The starting design was an 82-residue, three-helix minibinder set against a putative transcriptional regulator from Actinomycetota.

Target sequence: MHVEAQEMHELYARVCKAIAEPMRLSIIEELRDGDRTVGELVEALGTSQPNASQHLRMLSDRGILTARRDGNNVYYALTSHKIVQAVDLLCEFMREQGAQGRPED

Starting binder sequence: MSAFERRFEALKATGNELLPDQFLIVAIALVVAAMSYEKYKESKSPRKKAHYKKVYEKAAKFYKEERAEFLKMLKEYIEANQ

Here is the predicted structure of the unmutated complex.
Amino acid sequence: MHVEAQEMHELYARVCKAIAEPMRLSIIEELRDGDRTVGELVEALGTSQPNASQHLRMLSDRGILTARRDGNNVYYALTSHKIVQAVDLLCEFMREQGAQGRPED
Amino acid sequence: MSAFERRFEALKATGNELLPDQFLIVAIALVVAAMSYEKYKESKSPRKKAHYKKVYEKAAKFYKEERAEFLKMLKEYIEANQ
Repeated sequence: MHVEAQEMHELYARVCKAIAEPMRLSIIEELRDGDRTVGELVEALGTSQPNASQHLRMLSDRGILTARRDGNNVYYALTSHKIVQAVDLLCEFMREQGAQGRPED
Repeated sequence: MSAFERRFEALKATGNELLPDQFLIVAIALVVAAMSYEKYKESKSPRKKAHYKKVYEKAAKFYKEERAEFLKMLKEYIEANQ
């Protein structure tokens, strides 16, 4: 590792703020096998459209998703399978980290 | 603005769509590797130590591979824009 400890903690916070939120991770999982509209994601995830749209914009701004317009619909897709691999690693780490930070603390 | 955020925005400004994507991949891999190693050292449970060791090994390997790819992409971009 070539990043100093304090830079690592800052980077972790930025990455977590950007993508390691349960709804964002659920969106990435839903898109694993193909693109979806916002409406399809809202239905699949059981969330509101404003909430889904906010997360989709954040992920797109970070380069994790691509968006395309087709008529009145906007479709989102994962940028690459390498991003899925990276997110899978983060999810694996976060699963144990979340358990440690749960209310049972 | 953090150094991470400044670098990410600079890469987006190049117009090369792949550079910011690859930078993010490398950053995620680095974070997972470093934090997993810290948790491995801290954990007293054999189950948790084994878990974090496994995650560290996966993330470290991925980080090395993707960092090499990022540096290659960056070098090619710089050479193309000289």

The binder's second helix lay across a largely hydrophobic target surface that included Leu11, Tyr12, Ile83, Leu89 and Phe93. Its first and third helices flanked it, forming salt bridges to target Arg14, Lys82 and Glu92. All structures and effects on binding described here were computed, and none has been checked by experiment.

In step 1, His51Tyr+Tyr56His was level with the starting design by the score and was not kept. In the third helix, binder His51 had hydrogen-bonded to the backbone of target Glu92, while Tyr56 had only grazed target Met1. The variant could not be placed reliably, so its contacts were unknown.

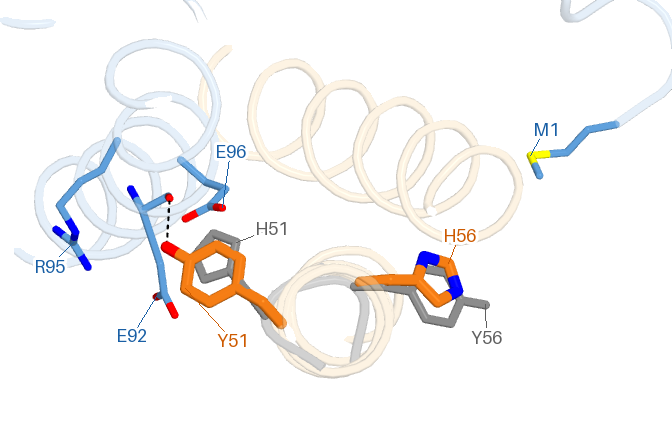
His51Tyr+Tyr56His is shown with old side chains in gray, new ones in orange, and target Met1, Glu92, Arg95 and Glu96 in blue. Throughout, dashed lines are the polar contacts of just the one model drawn; some don't hold up in repeat predictions, and the text doesn't count them.

In step 2, Ile25Val+Val31Gly was strongly favored by the calculation and became the working design. Both substitutions lay in the second helix. Val25 kept the contacts with target Lys82 and Ile83. Val31 had rested on target Leu11 and Tyr12, whereas glycine only brushed Tyr12, Ala13 and Cys16. The binder shifted, bringing its Phe4 onto target Tyr12 and Val15 and breaking the salt bridge from its Glu5 to target Arg14. Removing a side chain may have let the helix settle differently, although neither substitution was tested alone.

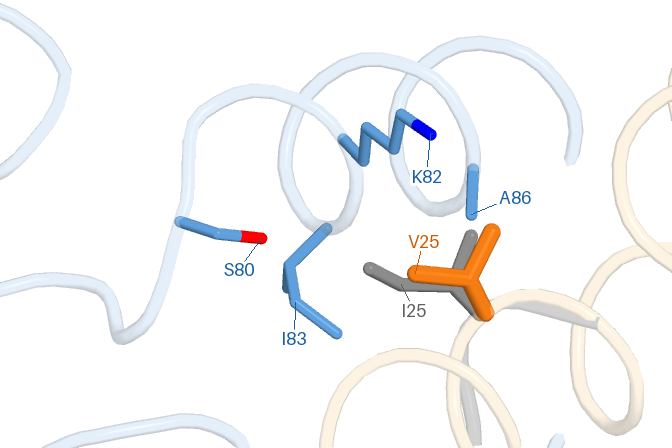
Ile25Val is shown beside target Ser80, Lys82, Ile83 and Ala86.

Step 3, Ala59Phe+Glu66Trp, was far inferior to the working design by the score. In the third helix, Ala59 had lightly touched target Leu89, and Glu66 had formed a salt bridge with target Lys82. No dependable pose emerged, but lost charge pairing and added bulk were both plausible causes.

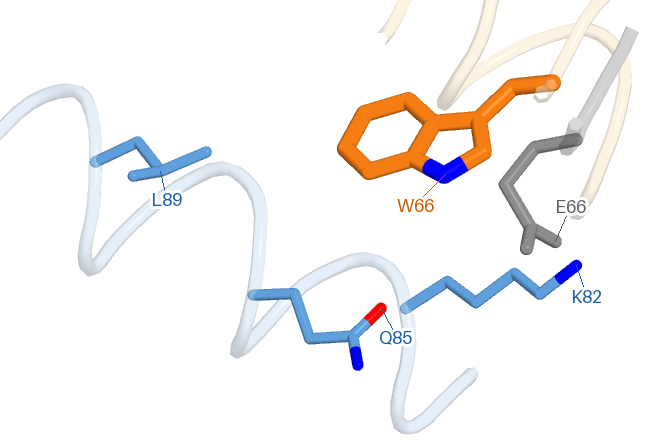
Glu66Trp is shown with target Lys82, Gln85 and Leu89.

Ala3Leu+His51Met, in step 4, was disfavored by the calculation. Position 3, in the first helix, remained at the fringe of target Leu11. Met51 touched target Glu96 but lacked histidine's packing and backbone hydrogen bond with Glu92. Despite new contacts nearby, salt bridges to both glutamates disappeared, suggesting that methionine suited this acidic patch less well.

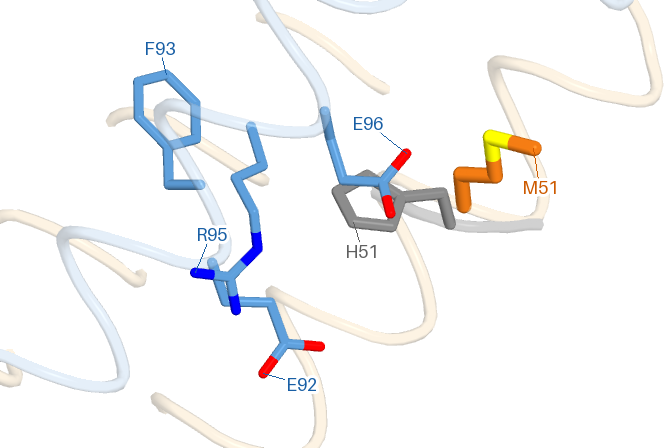
His51Met is shown with target Glu92, Phe93, Arg95 and Glu96.

In step 5, Ala3Ser+Asp21Glu left the score essentially unchanged and was not retained. Ser3 stayed marginal to target Leu11. In the second helix, the longer Glu21 made fuller contact with target Thr79 while keeping the negative charge, with no evident benefit.

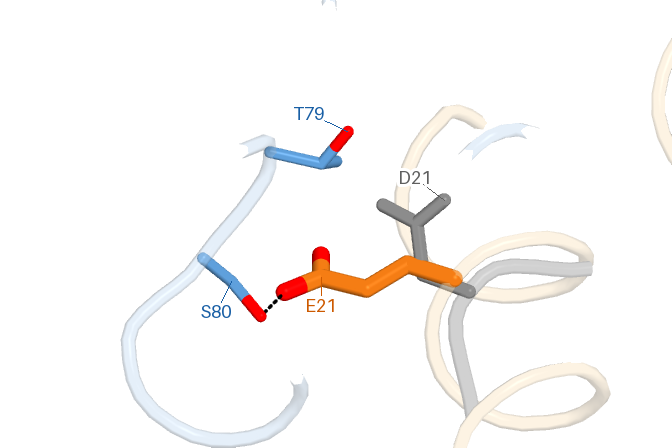
Asp21Glu is shown beside target Thr79 and Ser80.

Step 6 introduced Ala3Thr+Phe62Ile, which was inferior by the score. Thr3 again only skimmed target Leu11. In the third helix, Phe62 had covered target Gln85, Ala86 and Leu89, but isoleucine no longer reached Ala86. The broad aromatic ring probably filled this surface better.

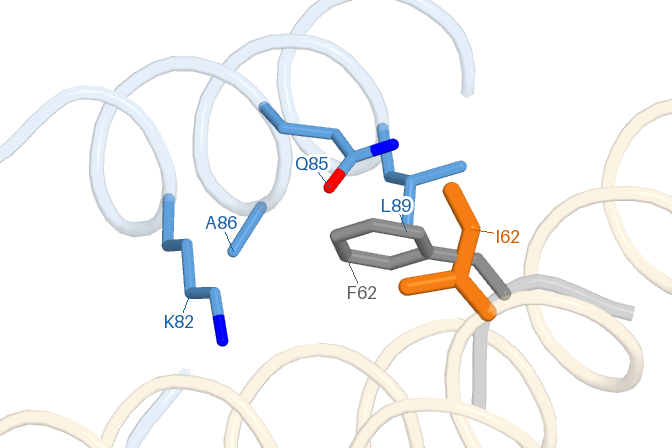
Phe62Ile is shown with target Lys82, Gln85, Ala86 and Leu89.

In step 7, Leu30Met+Val32Leu was strongly disfavored. Both second-helix positions kept their target partners, His9 and Tyr12 for residue 30 and Leu89 and Leu90 for residue 32. Elsewhere, binder Val25 lost contact with target Ile83, and binder Tyr52 lost its hydrogen bond to target Gln97. The larger leucine may have disturbed the fit, but the contacts did not fully explain so large a decline.

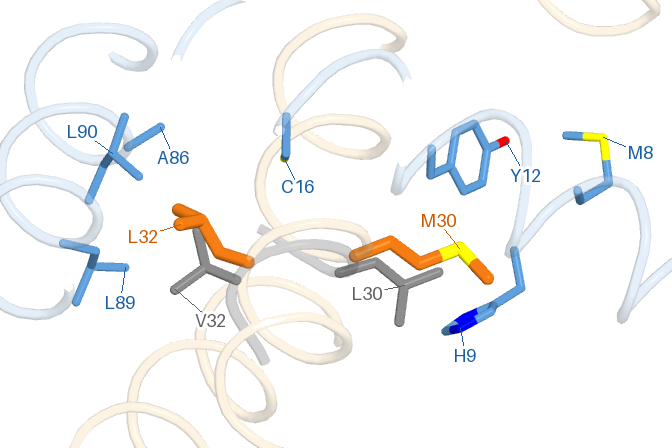
Leu30Met+Val32Leu is shown with target residues including His9, Tyr12, Leu89 and Leu90.

Step 8, Ala3Met+Val32Met, was far inferior by the score and gave no trustworthy pose. Ala3 had been peripheral, whereas Val32 had sat against target Leu89 and Leu90, so crowding by a longer side chain at position 32 seemed the likelier cause.

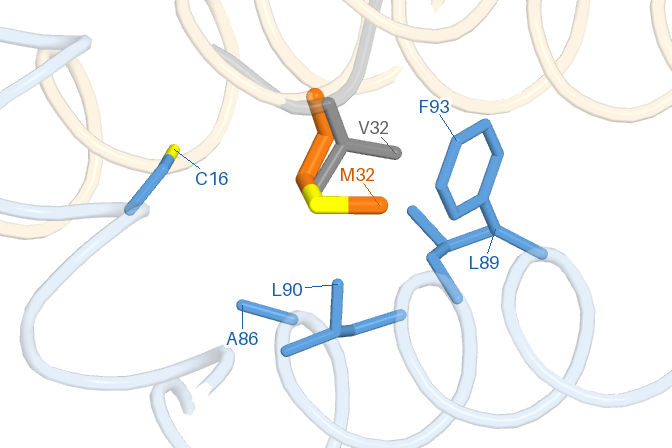
Val32Met is shown among target Cys16, Ala86, Leu89, Leu90 and Phe93.

In step 9, Leu30Val+Val32Leu was heavily disfavored by the calculation, and its placement was uncertain. Valine may have covered target His9 and Tyr12 less well than binder Leu30 had. However, every variant that enlarged Val32 had fared very poorly, which pointed to limited room beside target Leu89 and Leu90.

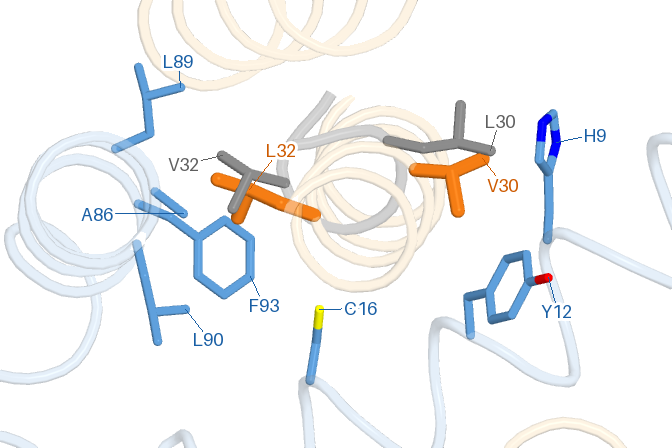
Leu30Val+Val32Leu is shown with target residues including His9, Tyr12, Leu89 and Leu90.

Ala59Ile+Glu66Tyr, in step 10, was far inferior by the score. Its contacts could not be assigned with confidence. Like step 3, it added bulk near target Leu89 and removed the acidic partner of target Lys82, and the two effects could not be separated.

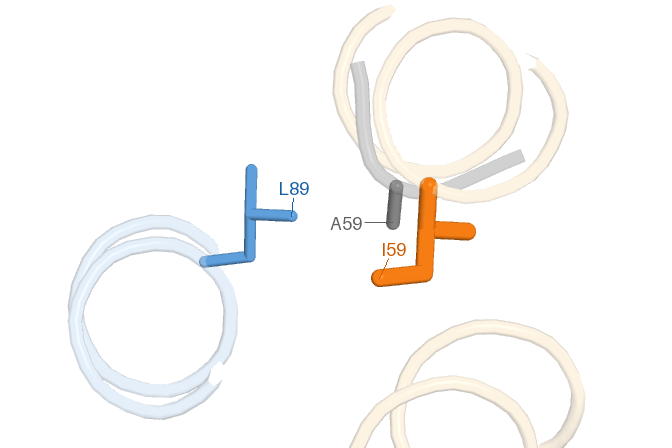
Ala59Ile is shown next to target Leu89.

In step 11, His51Asn+Val55Trp was disfavored. Val55, in the third helix, had touched target Glu92 and Phe93; tryptophan also reached Leu89 and hydrogen-bonded to Glu96. Asn51, however, lost the backbone hydrogen bond to target Glu92, and binder Arg47 lost its salt bridge to target Glu96. The added contacts apparently did not make up for the disrupted ones.

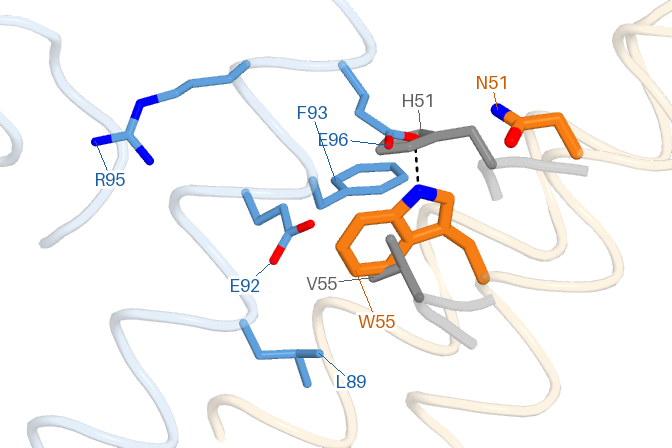
His51Asn+Val55Trp is shown with target Leu89, Glu92, Phe93, Arg95 and Glu96.

Step 12, Ile28Val+Glu69Leu, was inferior by the score. From the second helix, Ile28 had reached target Cys16, Ile19 and Ala86, whereas valine reached only Ala86. Binder position 69 hardly met target Lys82 in either form, so an underfilled hydrophobic site at position 28 was the likelier explanation.

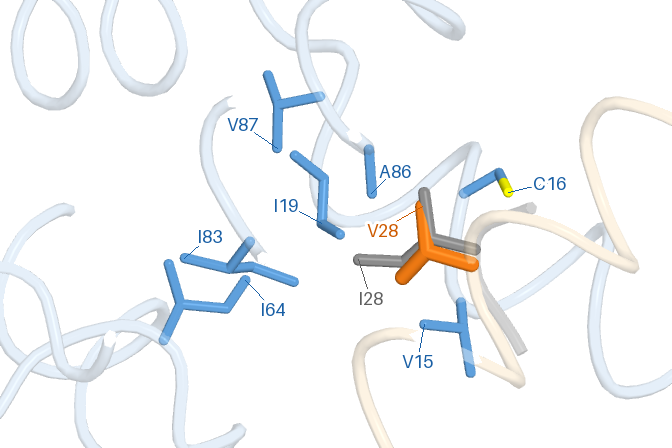
Ile28Val is shown among target residues including Val15, Cys16, Ile19 and Ala86.

In step 13, Phe8Thr+Val25Ile was neither favored nor disfavored, and the step 2 variant remained the working design. Threonine gave up the first-helix contact that Phe8 had made with target Arg62, while Ile25 met target Lys82 and Ile83 just as valine had. Both changes appeared tolerable, unless their effects cancelled.

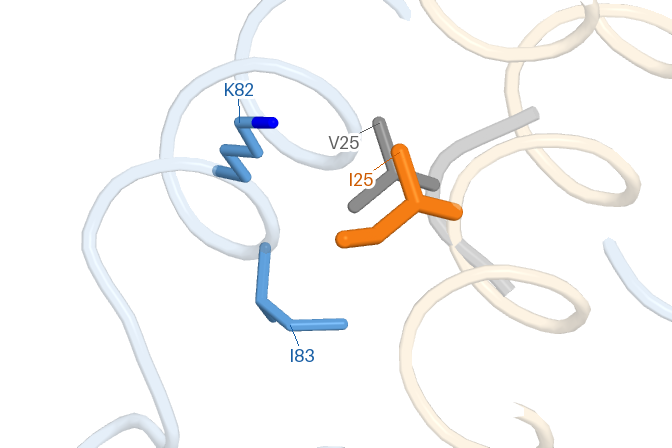
Val25Ile is shown beside target Lys82 and Ile83.

In step 14, Asp21Ile+Gly31Val was far superior by the score and became the working design. Asp21 had only grazed target Thr79 and Ile83, but isoleucine nestled among Gly63, Ile64, Thr79, Ser80 and Ile83. This site, formed mostly by loops and including nonpolar side chains, probably accepted a hydrophobic group more readily than a carboxylate, which is costly to remove from water. The restored Val31 again met target Leu11 and Tyr12. The binder shifted, recovering its Glu5 salt bridge to target Arg14 and its Lys12 hydrogen bond to the backbone of target Asp61.

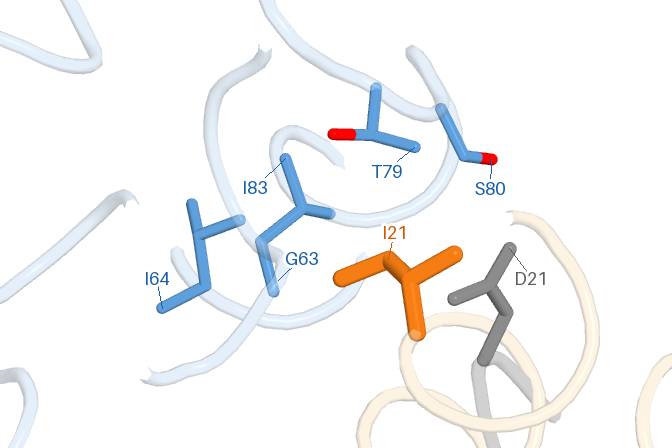
Asp21Ile is shown with target Gly63, Ile64, Thr79, Ser80 and Ile83.

Step 15, Ile21Asn+Val31Met, was disfavored by the calculation. Asn21 hydrogen-bonded to target Ser80 and the Gly63 backbone but lost contact with Ile64 and Ile83. Met31 additionally reached target Met8, while binder Met35 and Glu38 lost their contacts with target His9. The new hydrogen bonds may have been a poor exchange for hydrophobic burial, although the longer methionine could also have been responsible.

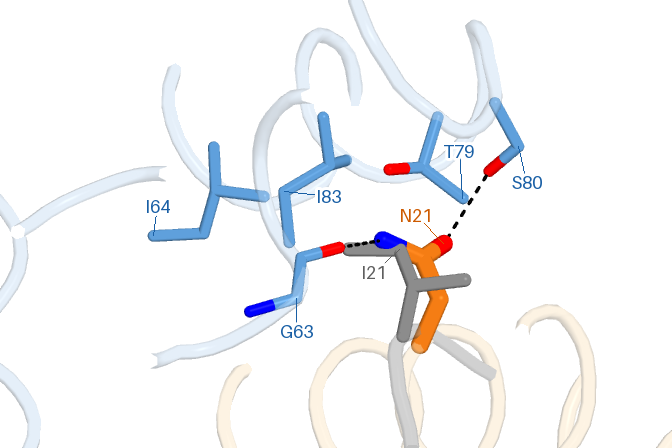
Ile21Asn is shown with target Gly63, Ile64, Thr79, Ser80 and Ile83.

In step 16, Val25Ile+Glu79Lys was comparable by the score and was not adopted. Position 25 kept its contacts with target Lys82 and Ile83, and binder position 79, in the third helix, had no consistent target contact with either charge.

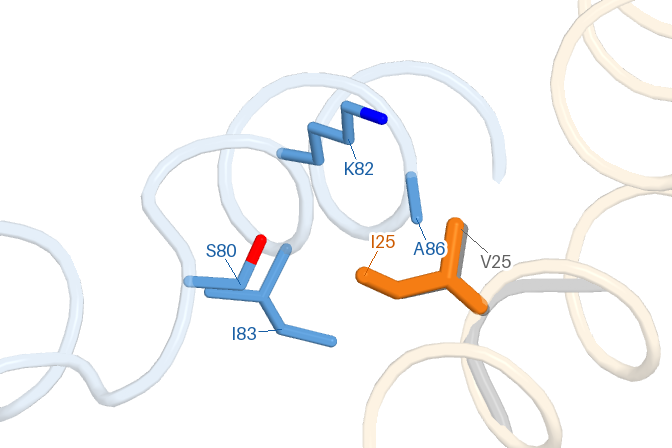
Val25Ile is shown with target Ser80, Lys82, Ile83 and Ala86.

The best design overall came from step 14. It was far superior to the starting design by the score, and its interface was predicted with confidence.

Final binder sequence: MSAFERRFEALKATGNELLPIQFLVVAIALVVAAMSYEKYKESKSPRKKAHYKKVYEKAAKFYKEERAEFLKMLKEYIEANQ

Because position 31 had returned to valine, the net change was Asp21Ile+Ile25Val. Variants restoring Ile25 made little difference, so Asp21Ile was the probable source of the predicted gain, although it was never tested alone.

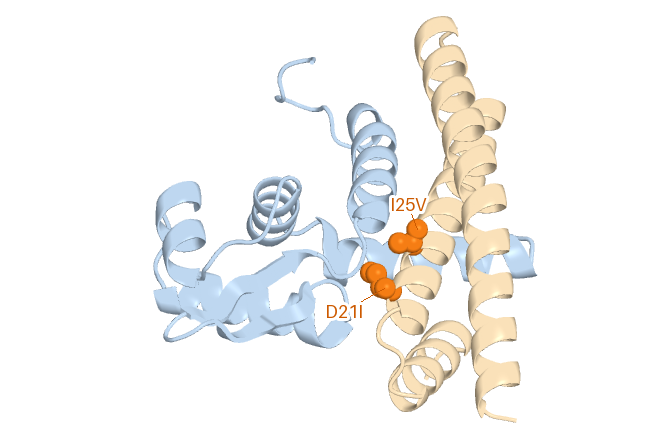
The final complex is shown with the target in pale blue, the binder in pale orange, and the Asp21Ile and Ile25Val side chains as orange spheres.

Overall, the predictions favored a hydrophobic central helix with closely matched side-chain sizes. The preferred binder had isoleucine at position 21 against target Ile64 and Ile83, valine or isoleucine at 25, isoleucine at 28 reaching target Ile19, and a compact valine at 32 against target Leu89 and Leu90. Position 31 appeared to depend on context, with glycine and valine each accompanying a different pose. On the third helix, the calculation favored keeping aromatic Phe62 over target Ala86, His51 bonded to the backbone of target Glu92, and a small Ala59 together with an acidic Glu66 paired with target Lys82. It disfavored variants that enlarged position 32, shortened 28, trimmed the ring at 62 or put bulky residues at both 59 and 66, as well as those that gained new contacts at the expense of established ones.